The target is an RloB family protein from Ligilactobacillus ruminis.

Target sequence: MSRKSRNKPLSKVITIYCEGESEVAYFKMLGRKYRKLKTIHTDKVKVKSLDANGISILEEAYRQESNKGKKSEEVYVAFDRDDMRDDEVARCVKYANMRGYKILFSSISFEIWILLHFEEVGRQYTNEQLTKKLSGEKYFGTNYAKFKGNSYDKFLYDKVTDAKKNGDKLLKCNANLISDNPYTNISSEIGNIFQTEIF

Starting minibinder sequence: QRREREAEEKIRRLERLFREMQRNSGSTSDASRIRQLQDEANAVAIYFAETVNDSDLQARARELLQRIDAEIARLQRRMQ

Modelled complex:
Amino acid sequence: MSRKSRNKPLSKVITIYCEGESEVAYFKMLGRKYRKLKTIHTDKVKVKSLDANGISILEEAYRQESNKGKKSEEVYVAFDRDDMRDDEVARCVKYANMRGYKILFSSISFEIWILLHFEEVGRQYTNEQLTKKLSGEKYFGTNYAKFKGNSYDKFLYDKVTDAKKNGDKLLKCNANLISDNPYTNISSEIGNIFQTEIF
Amino acid sequence: QRREREAEEKIRRLERLFREMQRNSGSTSDASRIRQLQDEANAVAIYFAETVNDSDLQARARELLQRIDAEIARLQRRMQ
Repeated sequence: MSRKSRNKPLSKVITIYCEGESEVAYFKMLGRKYRKLKTIHTDKVKVKSLDANGISILEEAYRQESNKGKKSEEVYVAFDRDDMRDDEVARCVKYANMRGYKILFSSISFEIWILLHFEEVGRQYTNEQLTKKLSGEKYFGTNYAKFKGNSYDKFLYDKVTDAKKNGDKLLKCNANLISDNPYTNISSEIGNIFQTEIF
Repeated sequence: QRREREAEEKIRRLERLFREMQRNSGSTSDASRIRQLQDEANAVAIYFAETVNDSDLQARARELLQRIDAEIARLQRRMQ
């Protein structure tokens, strides 16, 4: 046995703290997908919901990490822009940098990332417009507002490749996390989080 | 500027608290000191996120916060 692999390899724990149940459901779907494809080692990615928003969700992530017996090697915090001003978003980015956290951020909301599973996004949407669009037959085919937080597997499991392509394209055009709308950086982080080049 | 001096003072105060915790490591009040240090570290992180634009000062604060988090993790493993 070499000194580098004495006894056992260390497990890298990555934790994703989420503002809402939709993010939790989505990232848990990705965990199931990539464990099935054997692209990640088992319990390396944990997904947790926090009852907080804006900079408060980042502070709560710190409190959760501070109270854990086994510390996360990487921390991601997923939350939406909603009605935050640019200066509020900038404060979130600065706080995350102070803690070495990465943020998974979507403007106006996480539903921009959901929509990217079905099509390219080249314009701004309100939350009401996103909900109506995602309720259509080409998408979820049901009242999306009542669907949110349920399992995305039936609709999105096989569309993650498309979402990554469409998300990367949006990110090329709208790269400024603080000011751009629509915006999402989730496409650029999935590979790192789940240690995969297959989507 | 005045904000830069305030920022440096906050870093120095946190450094002092950190050094005090390191000197007293292993005492019966470790859990209390860890909580105090975490609270002060979070206050500094918020202050720098809200008020400080100087990149050198931000890097100093981030490095100090990283050292503090690593030491707290080390102490917490010992307490298990």

All structures and binding changes here are computed predictions, unconfirmed by measurement.

## Candidate 1

Are phenylalanine in place of Ala49 and isoleucine in place of Leu65 likely to make the binder stickier?

Result: No, it is predicted to be less sticky. The binder's Ala49, on helix 2, rests against target Lys94 and Tyr95, while its Leu65, on helix 3, meets target Met98. The candidate cannot be placed reliably on the target, perhaps because the ring needs more room than alanine. The starting design remains the current lead.

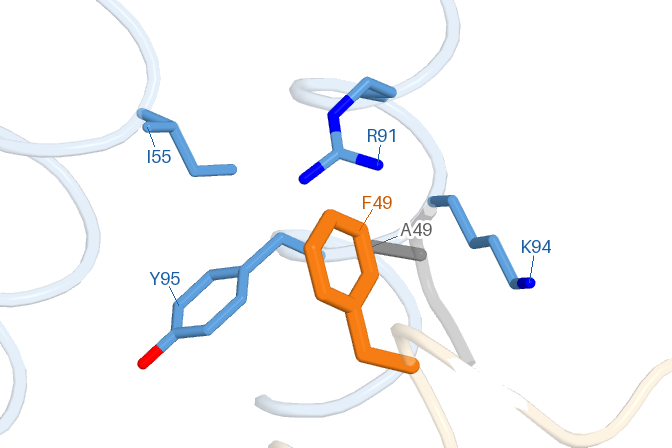
Phenylalanine (orange) in place of Ala49 (gray), with target Ile55, Arg91, Lys94 and Tyr95 (blue). These views use one predicted model apiece and draw its polar contacts as dashes; some don't hold up in repeat predictions, and the text doesn't count them.

## Candidate 2

With tyrosine in place of Ala41 and phenylalanine in place of Leu65, is binding predicted to be less or more avid?

Result: Far less avid. In the current lead, Ala41 on helix 2 grazes target Arg99, and Leu65 lies against target Met98. No dependable complex emerges, and the added rings may crowd this patch.

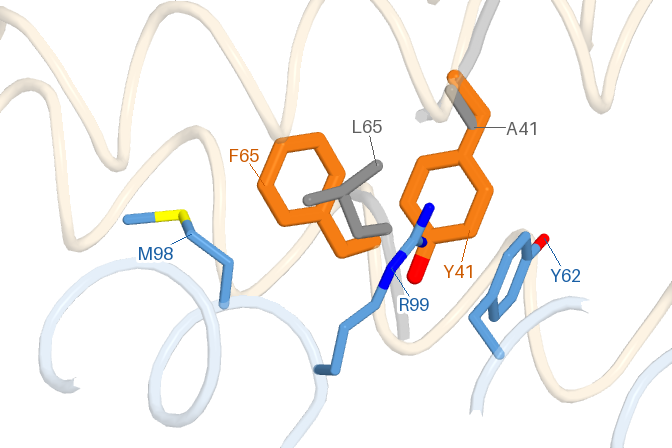
Tyrosine at 41 and phenylalanine at 65, overlaid on the earlier pose, with target Tyr62, Met98 and Arg99.

## Candidate 3

If we put tyrosine in place of Ala49 and phenylalanine in place of Val52, do we lose predicted affinity?

Result: Yes, it falls sharply. Binder Ala49 sits against target Lys94 and Tyr95, and Val52, in a binder loop, only brushes that lysine. The candidate's placement is uncertain. Position 49 again seems short of room, though neither mutation is tested alone.

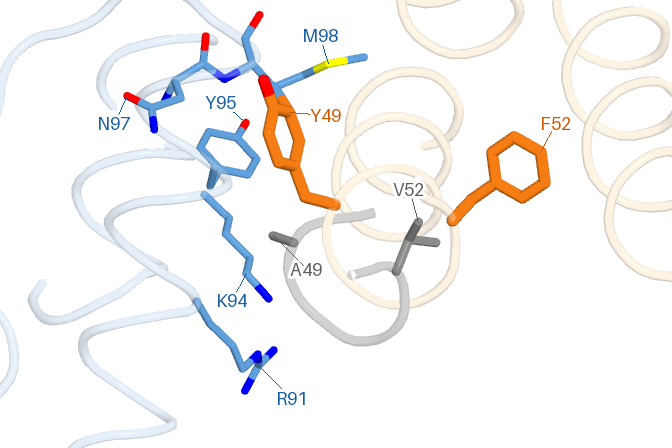
Tyrosine at 49 and phenylalanine at 52, with target Arg91, Lys94, Tyr95, Asn97 and Met98.

## Candidate 4

Are valine in place of Ile46 and tryptophan in place of Glu50 likely to make the binder stickier?

Result: No, predicted binding is about unchanged. On helix 2, the shorter valine keeps target Glu59 and Tyr95 but loses Ile55. Tryptophan reaches that isoleucine and, like the glutamate before it, touches target Arg91, so the changes may offset each other. Neither is kept.

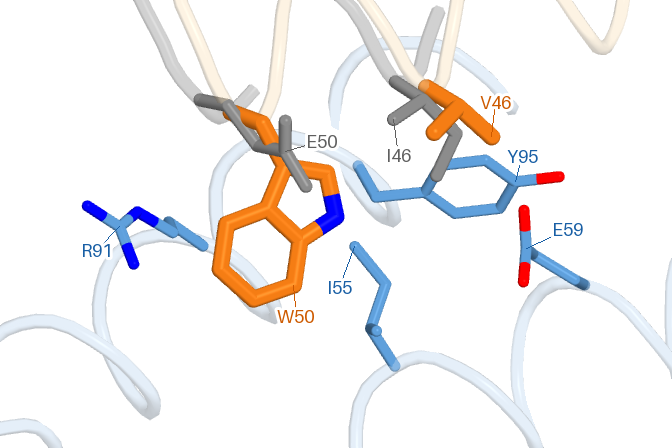
Valine at 46 and tryptophan at 50, with target Ile55, Glu59, Arg91 and Tyr95.

## Candidate 5

With glutamine in place of Ala45 and glycine in place of Ala61, should we expect less or more avid binding?

Result: Less avid binding is expected. Binder Ala45 nestles against target Tyr95, while binder Ala61 skims target Met98. The new contacts cannot be modelled reliably. Glutamine may be too bulky, or flexible glycine may loosen helix 3.

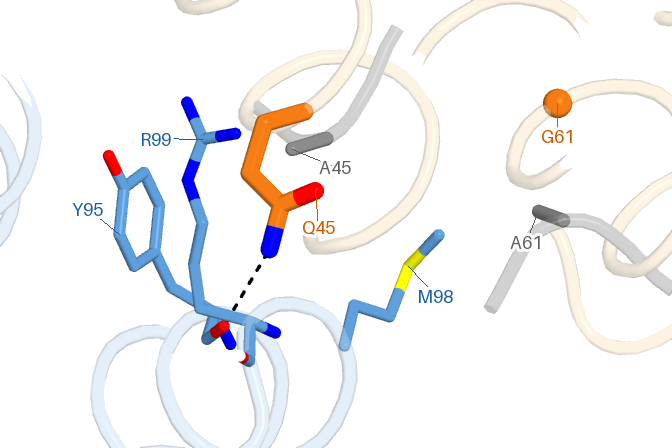
Glutamine at 45 and glycine at 61, with target Tyr95, Met98 and Arg99.

## Candidate 6

If we put glutamine in place of Asn42, do we lose predicted affinity?

Result: No, it stays about level. Asn42, on binder helix 2, hydrogen-bonds to target Glu59, Tyr95 and Arg99. The longer glutamine gives up Glu59, keeps the other bonds and leans on target Tyr62 and Tyr95, while binder Ile46 loses target Ile55. The trade appears even, and the current lead stands.

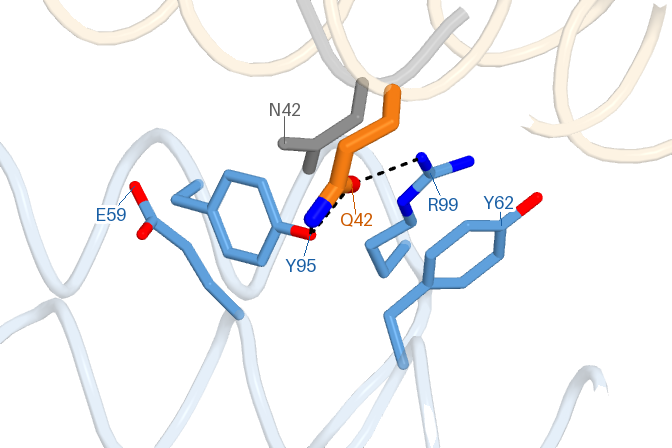
Glutamine at 42, with target Glu59, Tyr62, Tyr95 and Arg99.

## Candidate 7

Is leucine in place of Ile46 likely to make the binder stickier?

Result: Yes, it is predicted to be stickier. Like isoleucine, leucine touches target Ile55, Glu59 and Tyr95, and nearby binder Glu50 gains a salt bridge to target Arg91. Leucine branches farther from the backbone and suits helices better, which may help this stretch settle against the target. This becomes the current lead.

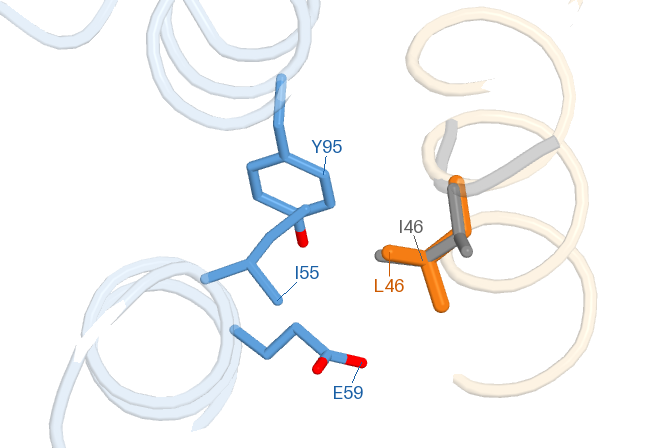
Leucine at 46, with target Ile55, Glu59 and Tyr95.

## Candidate 8

With leucine in place of Asp69, is the binder predicted to hold less or more avidly than the current lead?

Result: Far less avidly. Asp69, on binder helix 3, hydrogen-bonds to target Tyr62. Leucine's hydrocarbon side chain cannot do so, which plausibly explains why no convincing bound arrangement is found.

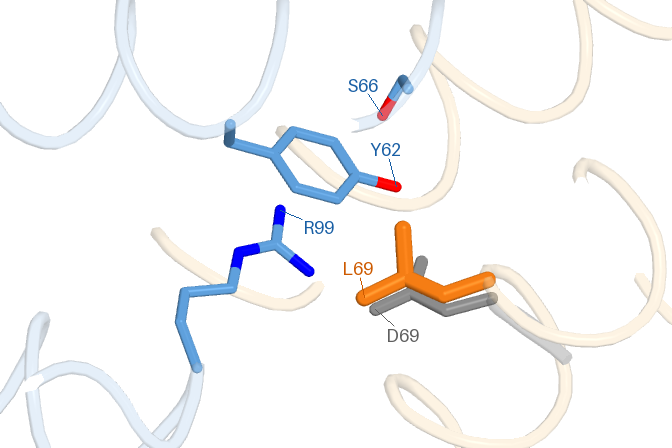
Leucine at 69, overlaid on the earlier pose, with target Tyr62, Ser66 and Arg99.

## Candidate 9

If we put proline in place of Asp30 and aspartate in place of Glu50, do we lose predicted affinity?

Result: No, it is roughly maintained. Position 30 makes no lasting target contact either way, and aspartate preserves the salt bridge to target Arg91. Other shifts may cancel: binder Gln38 and Ala41 gain target Asn67 and Tyr62 respectively, while binder Asn42 loses its hydrogen bond to target Glu59 and binder Leu46 loses some packing. Neither mutation is kept.

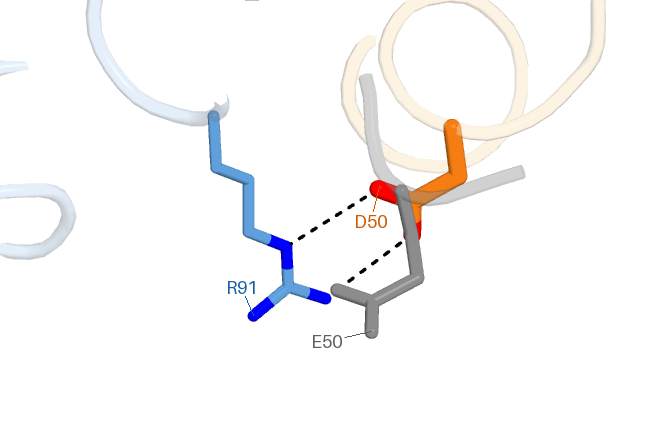
Aspartate at 50, with target Arg91.

## Candidate 10

Are proline in place of Ala45 and aspartate in place of Glu50 likely to make the binder stickier?

Result: No, it is predicted to be less sticky. Proline keeps alanine's contact with target Tyr95 and adds Met98 and Arg99, and aspartate still pairs with target Arg91. However, binder Asn42 loses its hydrogen bond to target Glu59, and binder Ala73 leaves target Lys71. Since candidate 9 tolerates the aspartate, proline straining helix 2 is the likelier cause.

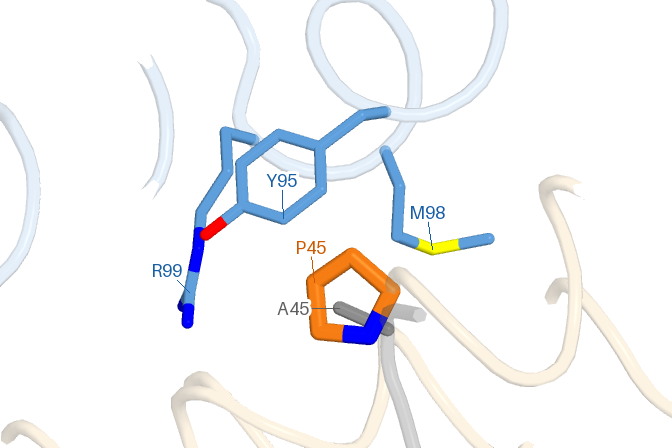
Proline at 45, with target Tyr95, Met98 and Arg99.

## Candidate 11

With glycine in place of Leu65 and serine in place of Asp69, is modelled binding less or more avid?

Result: Far less avid. The original residues link helix 3 to target Met98 and Tyr62 respectively, and the candidate has no trustworthy placement. Glycine offers no side chain for packing, and serine may be too short to reach the tyrosine.

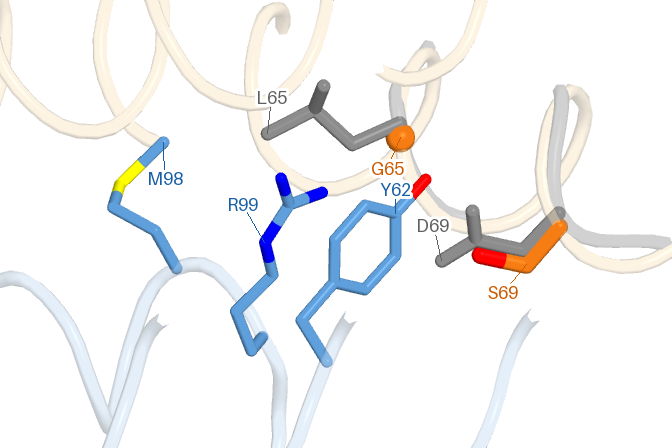
Glycine at 65 and serine at 69, overlaid on the earlier pose, with target Tyr62, Met98 and Arg99.

## Candidate 12

If we put methionine in place of Leu46 and serine in place of Asp69, do we lose predicted affinity?

Result: Yes, it drops steeply. Binder Leu46 covers target Ile55, Glu59 and Tyr95, and binder Asp69 bonds to target Tyr62. What their replacements touch is uncertain. Losing the aspartate is the common thread with candidates 8 and 11, although methionine may contribute.

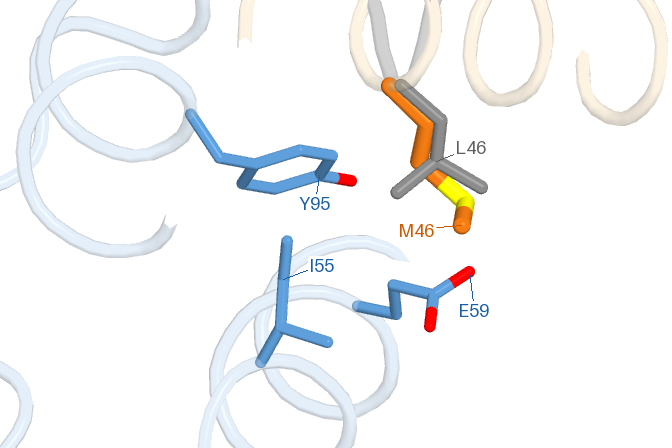
Methionine at 46, overlaid on the earlier pose, with target Ile55, Glu59 and Tyr95.

## Candidate 13

Are leucine in place of Gln38 and glutamine in place of Phe48 likely to make the binder stickier?

Result: No, it is predicted to be far less sticky. On helix 2 of the current lead, Gln38 lightly touches target Tyr62 and Ser66, and Phe48 presses against target Met98. No reliable complex is obtained. Losing a favorable pairing of aromatic ring and methionine could be responsible, but so could leucine in polar surroundings.

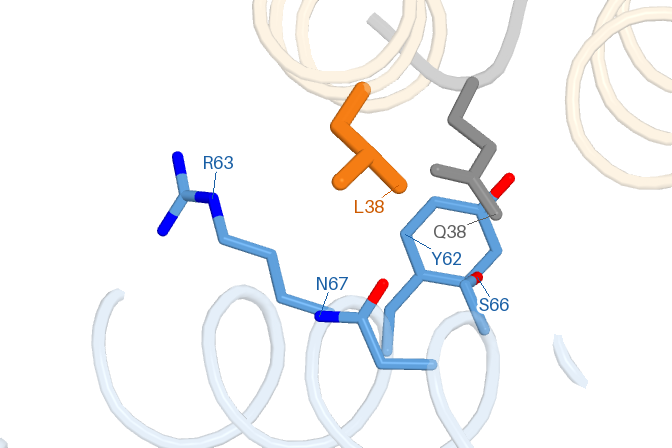
Leucine at 38, with target Tyr62, Arg63, Ser66 and Asn67.

## Candidate 14

With glutamine in place of Asn42 and valine in place of Thr51, is binding predicted to be less or more avid?

Result: Far more avid. Asparagine's hydrogen bonds to target Glu59 and Tyr95 give way to glutamine's bonds to Tyr95 and Arg99, with packing against target Tyr62 and Tyr95. Binder Gln38 gains a bond to target Asn67, while binder Leu46 and Ala73 lose target Ile55 and Lys71 respectively. Position 51 has no persistent target contact before or after.

Glutamine alone makes little difference in candidate 6, so the contacts do not explain this gain. It may depend on Val51, on Leu46 now being present, or on both. The two mutations enter the current lead.

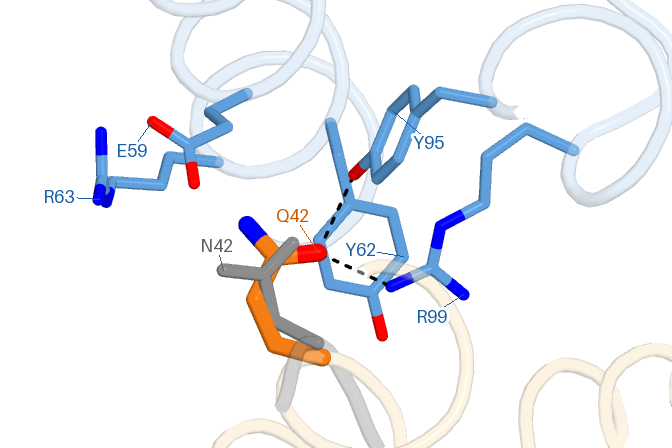
Glutamine at 42, with target Glu59, Tyr62, Arg63, Tyr95 and Arg99.

## Candidate 15

If we put serine in place of Ala41 and lysine in place of the binder's Arg62, do we lose predicted affinity?

Result: No, we gain it. Where alanine only grazes target Tyr62 and Arg99, serine's small hydroxyl hydrogen-bonds to both. Lysine, on helix 3, retains arginine's contact with target Met98 and adds a bond to the backbone of target Asn97. Binder Gln42 also shifts its packing from target Tyr95 to Glu59 and bonds to that glutamate's backbone. Either mutation could drive the gain, and both are kept.

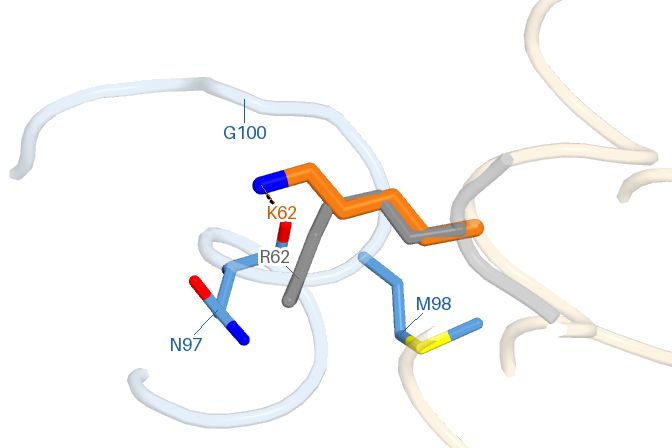
Lysine at binder position 62, with target Asn97, Met98 and Gly100.

## What the target wants

The best design is candidate 15, which carries Ser41, Gln42, Leu46, Val51 and Lys62 and is predicted to bind far better than the start.

Final sequence: QRREREAEEKIRRLERLFREMQRNSGSTSDASRIRQLQDESQAVALYFAEVVNDSDLQARAKELLQRIDAEIARLQRRMQ

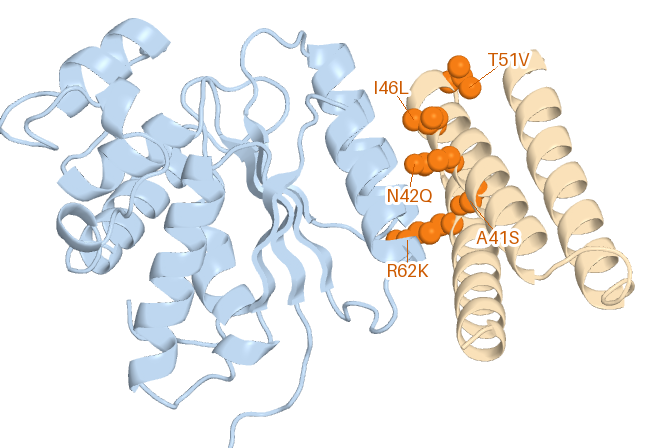
The final complex, with the target pale blue, the binder pale orange and the mutated side chains as orange spheres.

The predictions favor a compact nonpolar center on binder helix 2: alanines at 45 and 49 and leucine at 46 around target Tyr95, with phenylalanine at 48 against target Met98.

Around it, they favor polar side chains. Serine at 41 and glutamine at 42 engage target Tyr62 and Arg99, and aspartate at 69 bonds to the same tyrosine. An acid at 50 pairs with target Arg91, though tryptophan appears tolerated, and lysine at 62 reaches the target backbone. Binder Gln38, Asn53 and Gln76 add hydrogen bonds at the edges.

The predictions most clearly disfavor replacing binder Asp69. From paired mutations only, they also caution against aromatic rings at 41 or 49, glutamine or proline at 45, and giving up binder Phe48 or Leu65.